# Side-chain replacements in a nanobody against phosphoglycerate mutase

A binder to this site on phosphoglycerate mutase from Alteromonadaceae must cover nonpolar side chains that lie among glutamines, histidines and serines. Burying the former is generally favorable, while stripping water from the latter carries a cost unless they find new hydrogen-bond partners. All structures and outcomes described here are computed predictions about the interface, not measurements.

Target sequence: MSIYLIRHGQTNGNRDRILQTPDTPLSNLGHQQAKQLAQAFQDISVENIICSDYIRTQQTAAPLHAIQQSSFSLQPLLRERSFGDLRGKAYADIDADIFDESYAPPNGETQHQFIERVNLVWKFVLETYKNMQGSLVVMTHGLVLRELIKQHLIVDDAMSPLSDFQNTCITQVNGTDKKTILRFCDARHLNKESTAGGAV

Starting nanobody: QLQLVESGGGLVQAGGSLRLSCTASGSAIFMGWFRQGPGKEREFVASILVAGGDTYYADSVKGRFTISRDNAKNTLYLQMNSLKSEDTAVYYCAALTGTGRRNEYDHWGKGTRVTVSS

Predicted complex (target, then binder):
């Protein structure tokens, strides 16, 4: 049994380099990726899915839930870093370096606030997992995954440049120690036509 | 409290069609149809993700059954075509709200009986 950390499928915001809103849905490619993700678990029993409450993460997790008939809950602490008032804007239209450590997006989260929220949600994930007998899926977003891996998991030098999480990529965490990565950002369930990396 | 009320069950000949309805008094993460045949365990039939409207089906009904939802009437439907004797069951409307202790489908209708005669 393991903890599986998964990034949502592609959206038009990912494709078009637009900062996403809570209502940004999966693209057609994202729906295809979600179906392929569900197939990757056909020999892996999933007991529970904890999912960010944004539409794109729900849509990504739904094919897996339908096949597994797993428990399913929404957790707002799994939301992507809030860029506040910048949501919906194209990256090209933003005059600031929004990924700079000191940048404070208007009505969004500073990096420090975001890290604190990610630490809090990891505690929740571990507490949920403690009472389970099977595997847990955590359906979330790119920056959340980057921070979880950085803060809480054992990362070797081969994993160091985490610049690009493919949509629906799977990071498998050892269920015993909850720190060792058994599979890192694995997207082998995708084919050439459904492969996409990209922006947050 | 979310309430689910099914209707539309009845007796139909094999190859026929029925449309089930379920009126809901609230919202959920998923809504779905389950069924329990004589002497069998309850089984999944179809579901819809409320937020995006995406639909999912058990293999045994895929291509024959269609789940849909009317947002304005807050009503869930199951269109059942090409019915077989194996489809004979009590059909339950169910909702997964994510607020229950076990994060399972936590609200259920009383069911509506469908009998398919050969």
């Amino acid at each position: 049994m393991s903890i599986y950390l998964i990034r949502h499928g592609q959206t038009n915001g990912n494709r078009d380099r637009i900062l996403q809103t809570p209502d940004t849905p999966l693209s057609n490619l994202g729906h295809q990726q979600a179906k392929q993700l569900a197939q990757a678990f056909q020999d892996i029993s999933v007991e529970n899915i904890i999912c960010s409450d944004y539409i794109r993460t729900q849509q990504t997790a739904a094919p897996l839930h339908a096949i597994q008939q797993s428990s399913f809950s929404l957790q707002p602490l799994l939301r992507e870093r809030s860029f506040g008032d910048l949501r919906g804007k194209a990256y090209a239209d933003i005059d600031a370096d929004i990924f700079d450590e000191s940048y404070a997006p208007p009505n969004g989260e500073t990096q420090h606030q975001f890290i604190e929220r990610v630490n809090l949600v990891w505690k929740f994930v571990l507490e949920t997992y403690k009472n389970m007998q099977g595997s847990l899926v955590v359906m979330t977003h790119g920056l959340v995954l980057r921070e979880l891996i950085k803060q809480h998991l054992i990362v070797d030098d081969a994993m160091s440049p985490l610049s690009d999480f493919q949509n629906t990529c799977i990071t498998q965490v050892n269920g015993t120690d909850k720190k060792t990565i058994l599979r890192f950002c694995d997207a082998r369930h995708l084919n050439k036509e459904s492969t996409a990396g990209g922006a947050v | 409290q979310l309430q689910l009320v099914e209707s539309g069950g009845g007796l139909v000949q094999a190859g026929g069609s029925l449309r089930l309805s379920c009126t809901a008094s609230g919202s959920a993460i998923f809504m779905g149809w389950f069924r329990q045949g004589p002497g069998k365990e309850r089984e999944f039939v179809a579901s819809i993700l409320v937020a995006g409207g995406d639909t999912y089906y058990a293999d045994s009904v895929k291509g024959r059954f269609t789940i849909s939802r009317d947002n304005a009437k807050n009503t869930l439907y199951l269109q059942m075509n090409s019915l077989k004797s194996e489809d004979t069951a009590v059909y339950y409307c169910a909702a997964l709200t994510g607020t229950g202790r076990r994060n399972e489908y936590d609200h259920w209708g009383k069911g509506t009986r469908v009998t398919v005669s050969s």

Numbering is sequential along each chain, without an antibody scheme. Initially, binder L49, D54 and Y56 meet a helical stretch of the target from Q58 to A66, and binder F44 rests on the target loop residue Q69. Binder I29, L96, R102 and N103 engage a target strand from S71 to L74, while binder F30 reaches both helix and strand. Each candidate makes one replacement in the best design so far.

## F30L

Leucine replaces binder F30, whose ring lies against target A62, H65 and F72. The predicted verdict for binding is severe impairment. The candidate cannot be placed reliably on the target, so its contacts are unknown. Leucine may be too small to bridge helix and strand as the ring does.

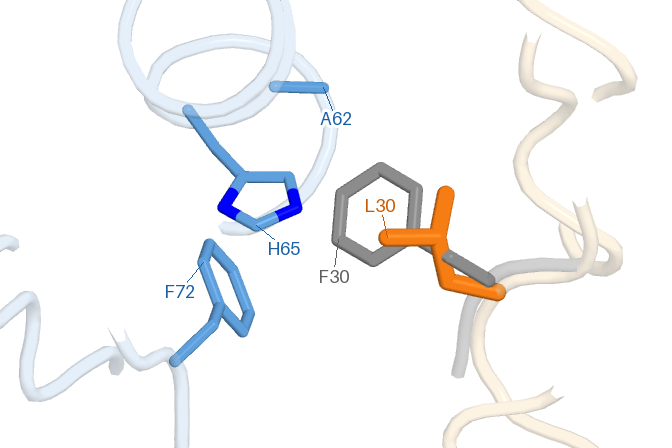
F30L is overlaid on the earlier pose, with the old side chain gray, the new one orange and target A62, H65 and F72 blue. The close-ups each come from a single predicted structure, whose polar contacts are dashed; some don't hold up in repeat predictions, and the text doesn't count them.

## D54Y

Binder D54, which hydrogen-bonds to target Q59, becomes tyrosine. Modelled affinity comes out about even with the starting design, which is retained. The pose shifts: Y54 covers target A62, P63 and A66, binder Y56 loses the first two of these, and the backbone of binder G52 bonds to target Q59. Gains and losses plausibly cancel.

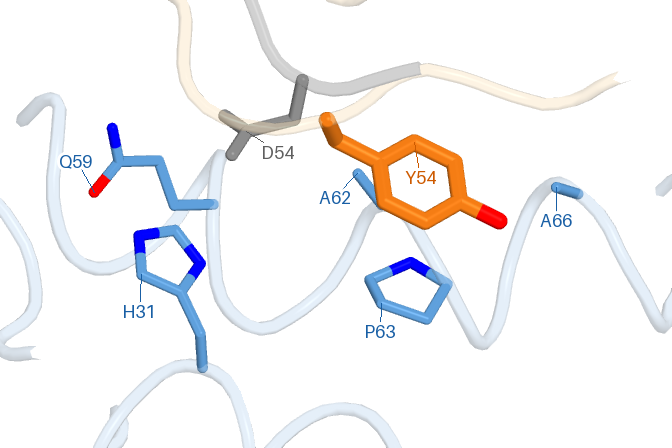
D54Y is shown with target H31, Q59, A62, P63 and A66.

## Y56I

Binder Y56 lies across target A62, P63 and A66. Carrying isoleucine there, the nanobody is expected to bind far worse. Of those partners I56 keeps only A66, and a new hydrogen bond from binder D54 to target H31 apparently cannot compensate. A short, branched side chain seems unable to span this helical patch.

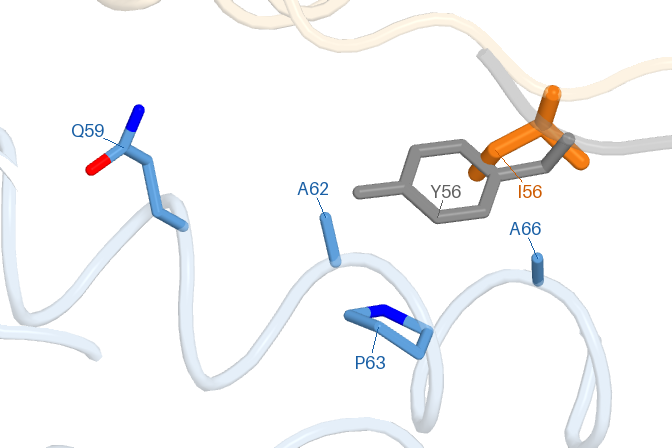
Y56I is shown with target Q59, A62, P63 and A66.

## F30V

Valine takes the place of binder F30, the ring against target A62, H65 and F72. This replacement is predicted to reduce affinity. The nanobody adopts a different pose, with V30 against target P76, which suggests that valine cannot support the original arrangement.

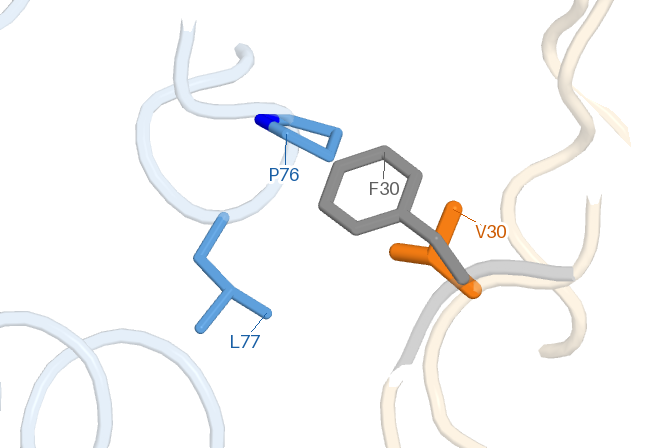
F30V is shown near target P76 and L77, with the earlier binder overlaid on the new pose.

## E104S

Binder E104, in the CDR3 loop, only grazes target S71 and is changed to serine. The computed outcome is positive for binding, and this candidate becomes the best design so far. S104 makes just marginal contact with target H65, Q69, S70 and S71. The benefit may therefore come from removing a charged group at the edge of the interface, where it could be partly deprived of water.

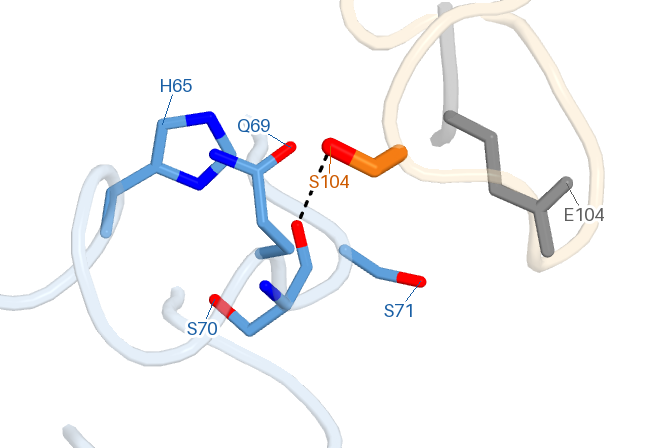
E104S is shown with target H65, Q69, S70 and S71.

## G98Y

With E104S carried forward, tyrosine replaces binder G98, which brushes target F72 and S73. The prediction for binding is impairment. Y98 reaches target L74, and binder F34 gains contact with target Q69, so the added contacts do not explain the loss. Glycine may permit a loop shape that tyrosine disfavors.

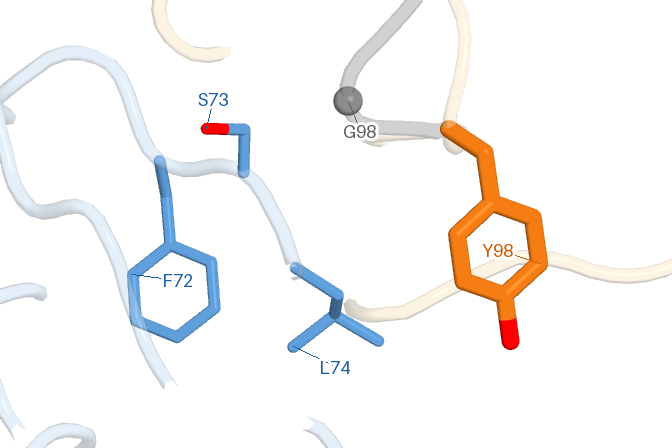
G98Y is shown with target F72, S73 and L74.

## S104D

Binder S104, lightly touching target H65 and Q69 through S71, becomes aspartate. Set against the best design so far, its predicted affinity comes out behind. D104 only skims target Q69 and S71. Since both acidic residues fare worse than serine, negative charge is a likelier liability than length.

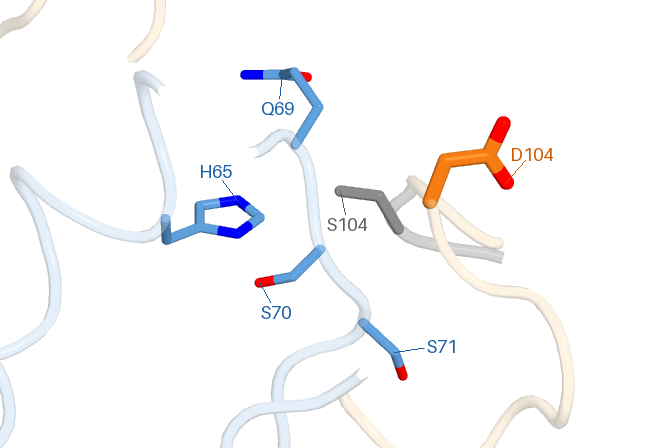
S104D is shown with target H65, Q69, S70 and S71.

## F30Y

This candidate adds a hydroxyl to binder F30, where the ring meets target A62, H65 and F72. With tyrosine, the nanobody is modelled to bind far worse. No dependable pose emerges. The hydroxyl may lack room or a hydrogen-bond partner; in any case, an aromatic ring alone appears insufficient.

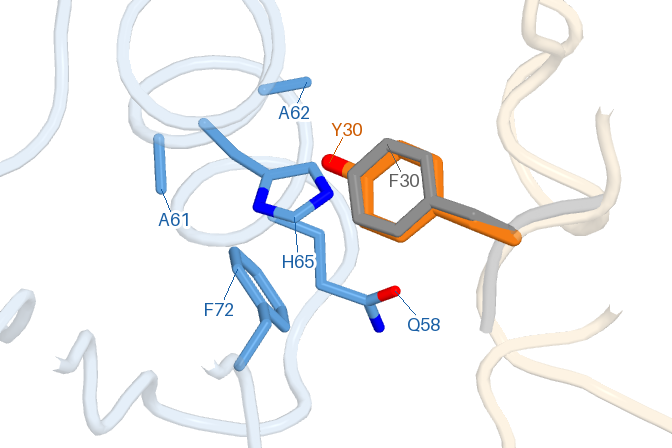
F30Y is overlaid on the earlier pose beside target Q58, A61, A62, H65 and F72.

## Y105D

Aspartate replaces binder Y105, which has only glancing contact with target H65 and Q69. The replacement is predicted to reduce affinity sharply. The binding geometry becomes uncertain, a result those light contacts do not explain. Tyrosine might support the CDR3 loop, or the new charge might be poorly tolerated.

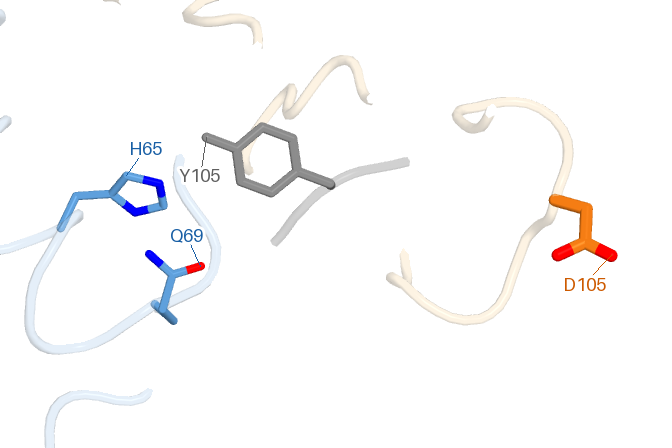
Y105D is overlaid on the earlier pose beside target H65 and Q69.

## Y56L

Binder Y56, the ring over target A62, P63 and A66, becomes leucine. The computed effect on binding is negative. L56 still reaches the same residues, which may be why the penalty is milder than with isoleucine. A flat ring probably fits this surface more closely than either aliphatic chain.

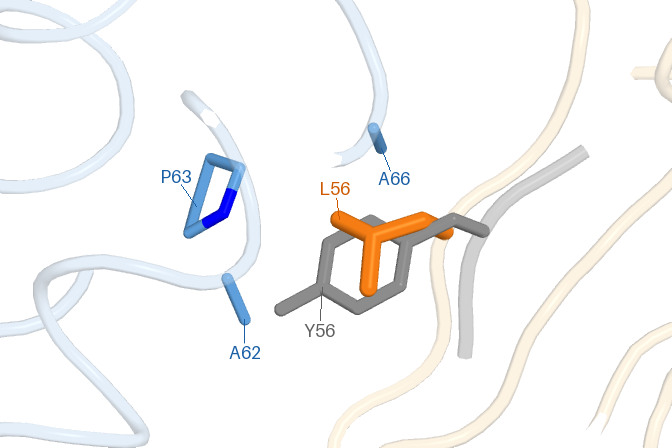
Y56L is shown with target A62, P63 and A66.

## Y56H

Histidine is introduced in place of binder Y56, opposite target A62, P63 and A66. The predicted verdict is essentially no change in binding, and tyrosine stays. H56 keeps these contacts, while binder D54 gains a hydrogen bond to target H31. That a smaller, polar ring suffices supports the idea that flatness matters.

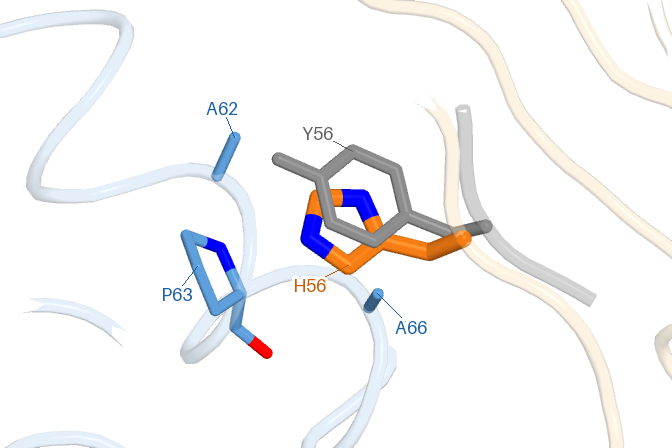
Y56H is shown with target A62, P63 and A66.

## S104G

Glycine removes the side chain of binder S104, at the fringe of target H65 and Q69 through S71. Modelled affinity comes out level with the best design so far, which keeps serine. G104 remains in faint contact with target Q69, S70 and S71, and the serine hydroxyl appears dispensable.

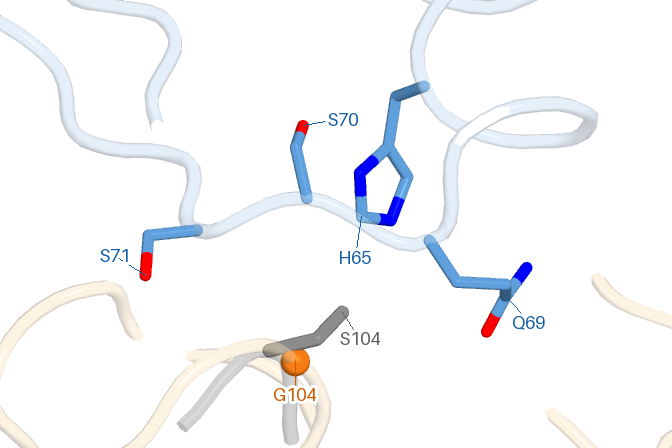
S104G is shown with target H65, Q69, S70 and S71.

## S104T

Binder S104, loosely adjoining target H65 and Q69 through S71, gains a methyl group. Carrying threonine, the nanobody is expected to bind much as before, and serine is again retained. T104 sits more firmly against target S71 without evident benefit. The position seems to accept various small, uncharged residues.

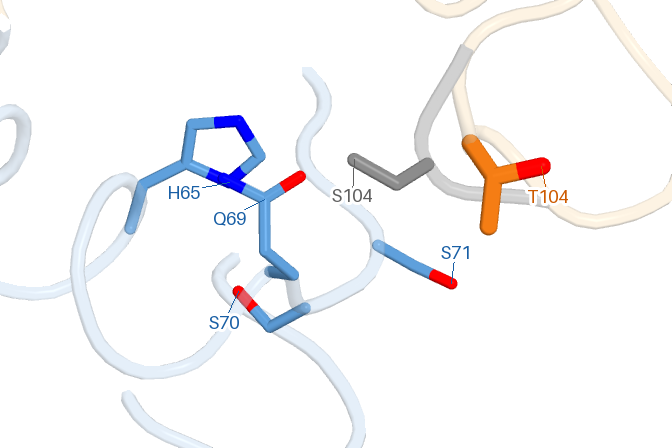
S104T is shown with target H65, Q69, S70 and S71.

## L49I

Binder L49, which rests against target Q58 and Q59, becomes its isomer isoleucine. This is predicted to reduce affinity greatly. I49 contacts target Q58 and A62, binder A51 meets target Q58, and the hydrogen bond of binder D54 moves from target Q59 to H31. Branching nearer the backbone seems to spoil the fit around target Q59.

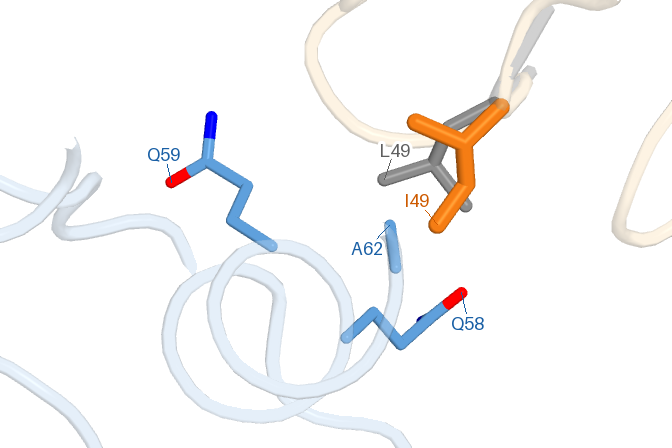
L49I is shown with target Q58, Q59 and A62.

## Y105Q

Glutamine replaces binder Y105, which just reaches target H65 and Q69. The computed outcome is strongly negative for binding. As with aspartate, no reliable placement is found. Glutamine is neutral, so loss of the tyrosine side chain, perhaps as a support for the loop, accounts for both results better than charge does.

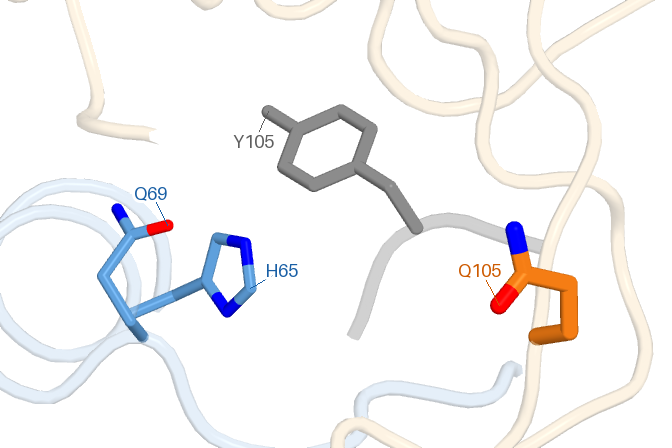
Y105Q is overlaid on the earlier pose beside target H65 and Q69.

## Y56F

Binder Y56, lying on target A62, P63 and A66, loses its hydroxyl to become phenylalanine. The predicted verdict for binding is improvement, and Y56F joins E104S in the best design so far. F56 touches the same residues, so the contacts alone give no explanation. A flat, wholly nonpolar ring plausibly suits alanine and proline better than one bearing a polar group.

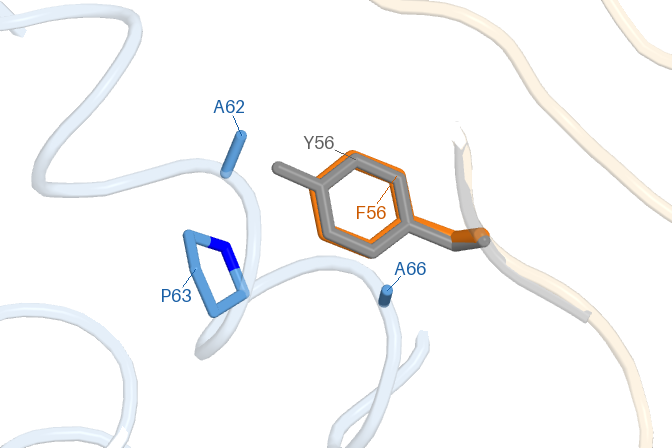
Y56F is shown with target A62, P63 and A66.

## G98W

Tryptophan replaces binder G98, which scarcely meets target F72 and S73. Predicted affinity falls behind that of the best design so far. W98 lies against target S73 and L74, yet as with tyrosine the extra contact does not pay. Bulk or lost backbone freedom may strain the loop.

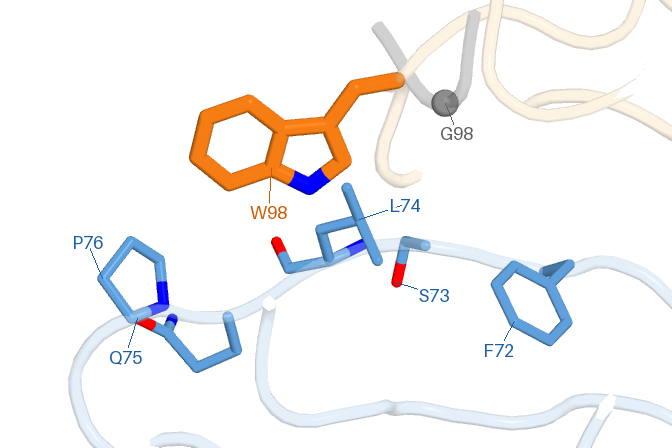
G98W is shown with target F72, S73, L74, Q75 and P76.

## I29F

Binder I29 nestles against target F72 and L74. With phenylalanine in its place, the nanobody is expected to bind far worse. The prediction settles on no trustworthy pose. The larger, rigid ring may not fit the space that isoleucine fills beside the strand.

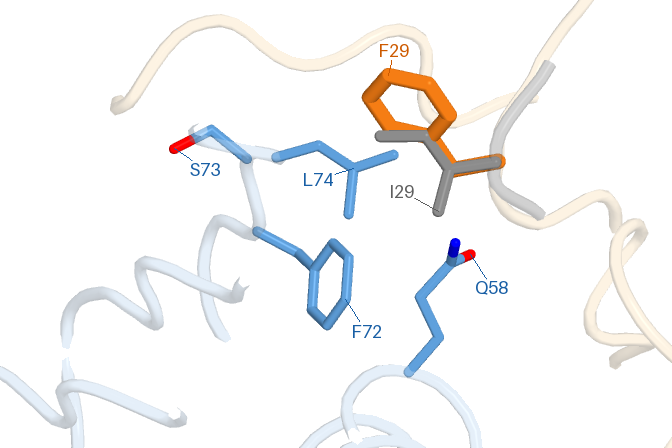
I29F is shown with target Q58, F72, S73 and L74.

## The resulting design and the preferences of the site

The best design overall carries E104S and Y56F. It is predicted to bind far better than the starting nanobody, and its interface is modelled with confidence.

Final sequence: QLQLVESGGGLVQAGGSLRLSCTASGSAIFMGWFRQGPGKEREFVASILVAGGDTFYADSVKGRFTISRDNAKNTLYLQMNSLKSEDTAVYYCAALTGTGRRNSYDHWGKGTRVTVSS

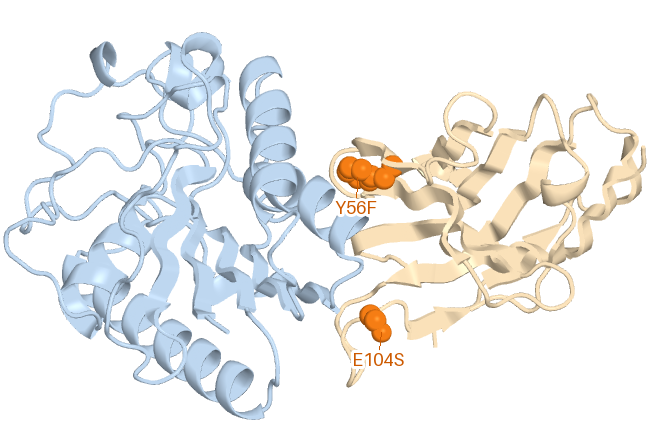
The final complex shows the target in pale blue and the binder in pale orange, with the E104S and Y56F side chains as orange spheres.

The predictions favor a binder that covers both helix and strand with closely fitted nonpolar side chains. On the strand, binder I29 and L96 meet target F72, with I29 also reaching target L74, while binder F30 bridges target F72, A62 and H65. On the helix, binder position 56 does best with a flat, nonpolar ring over target A62, P63 and A66, and position 49 with leucine against target Q58 and Q59. Binder D54 adds hydrogen bonds to target H31 and Q59, although tyrosine there fares about equally in a shifted pose.

At the margin, the predictions favor a small, uncharged residue at binder position 104, glycine at 98 and tyrosine at 105, even though these make little contact with the target. They argue against acidic residues at 104, large rings at 29 or 98, isoleucine at 49, aliphatic substitutes at 30 or 56, a ring hydroxyl at 30, and smaller polar residues at 105.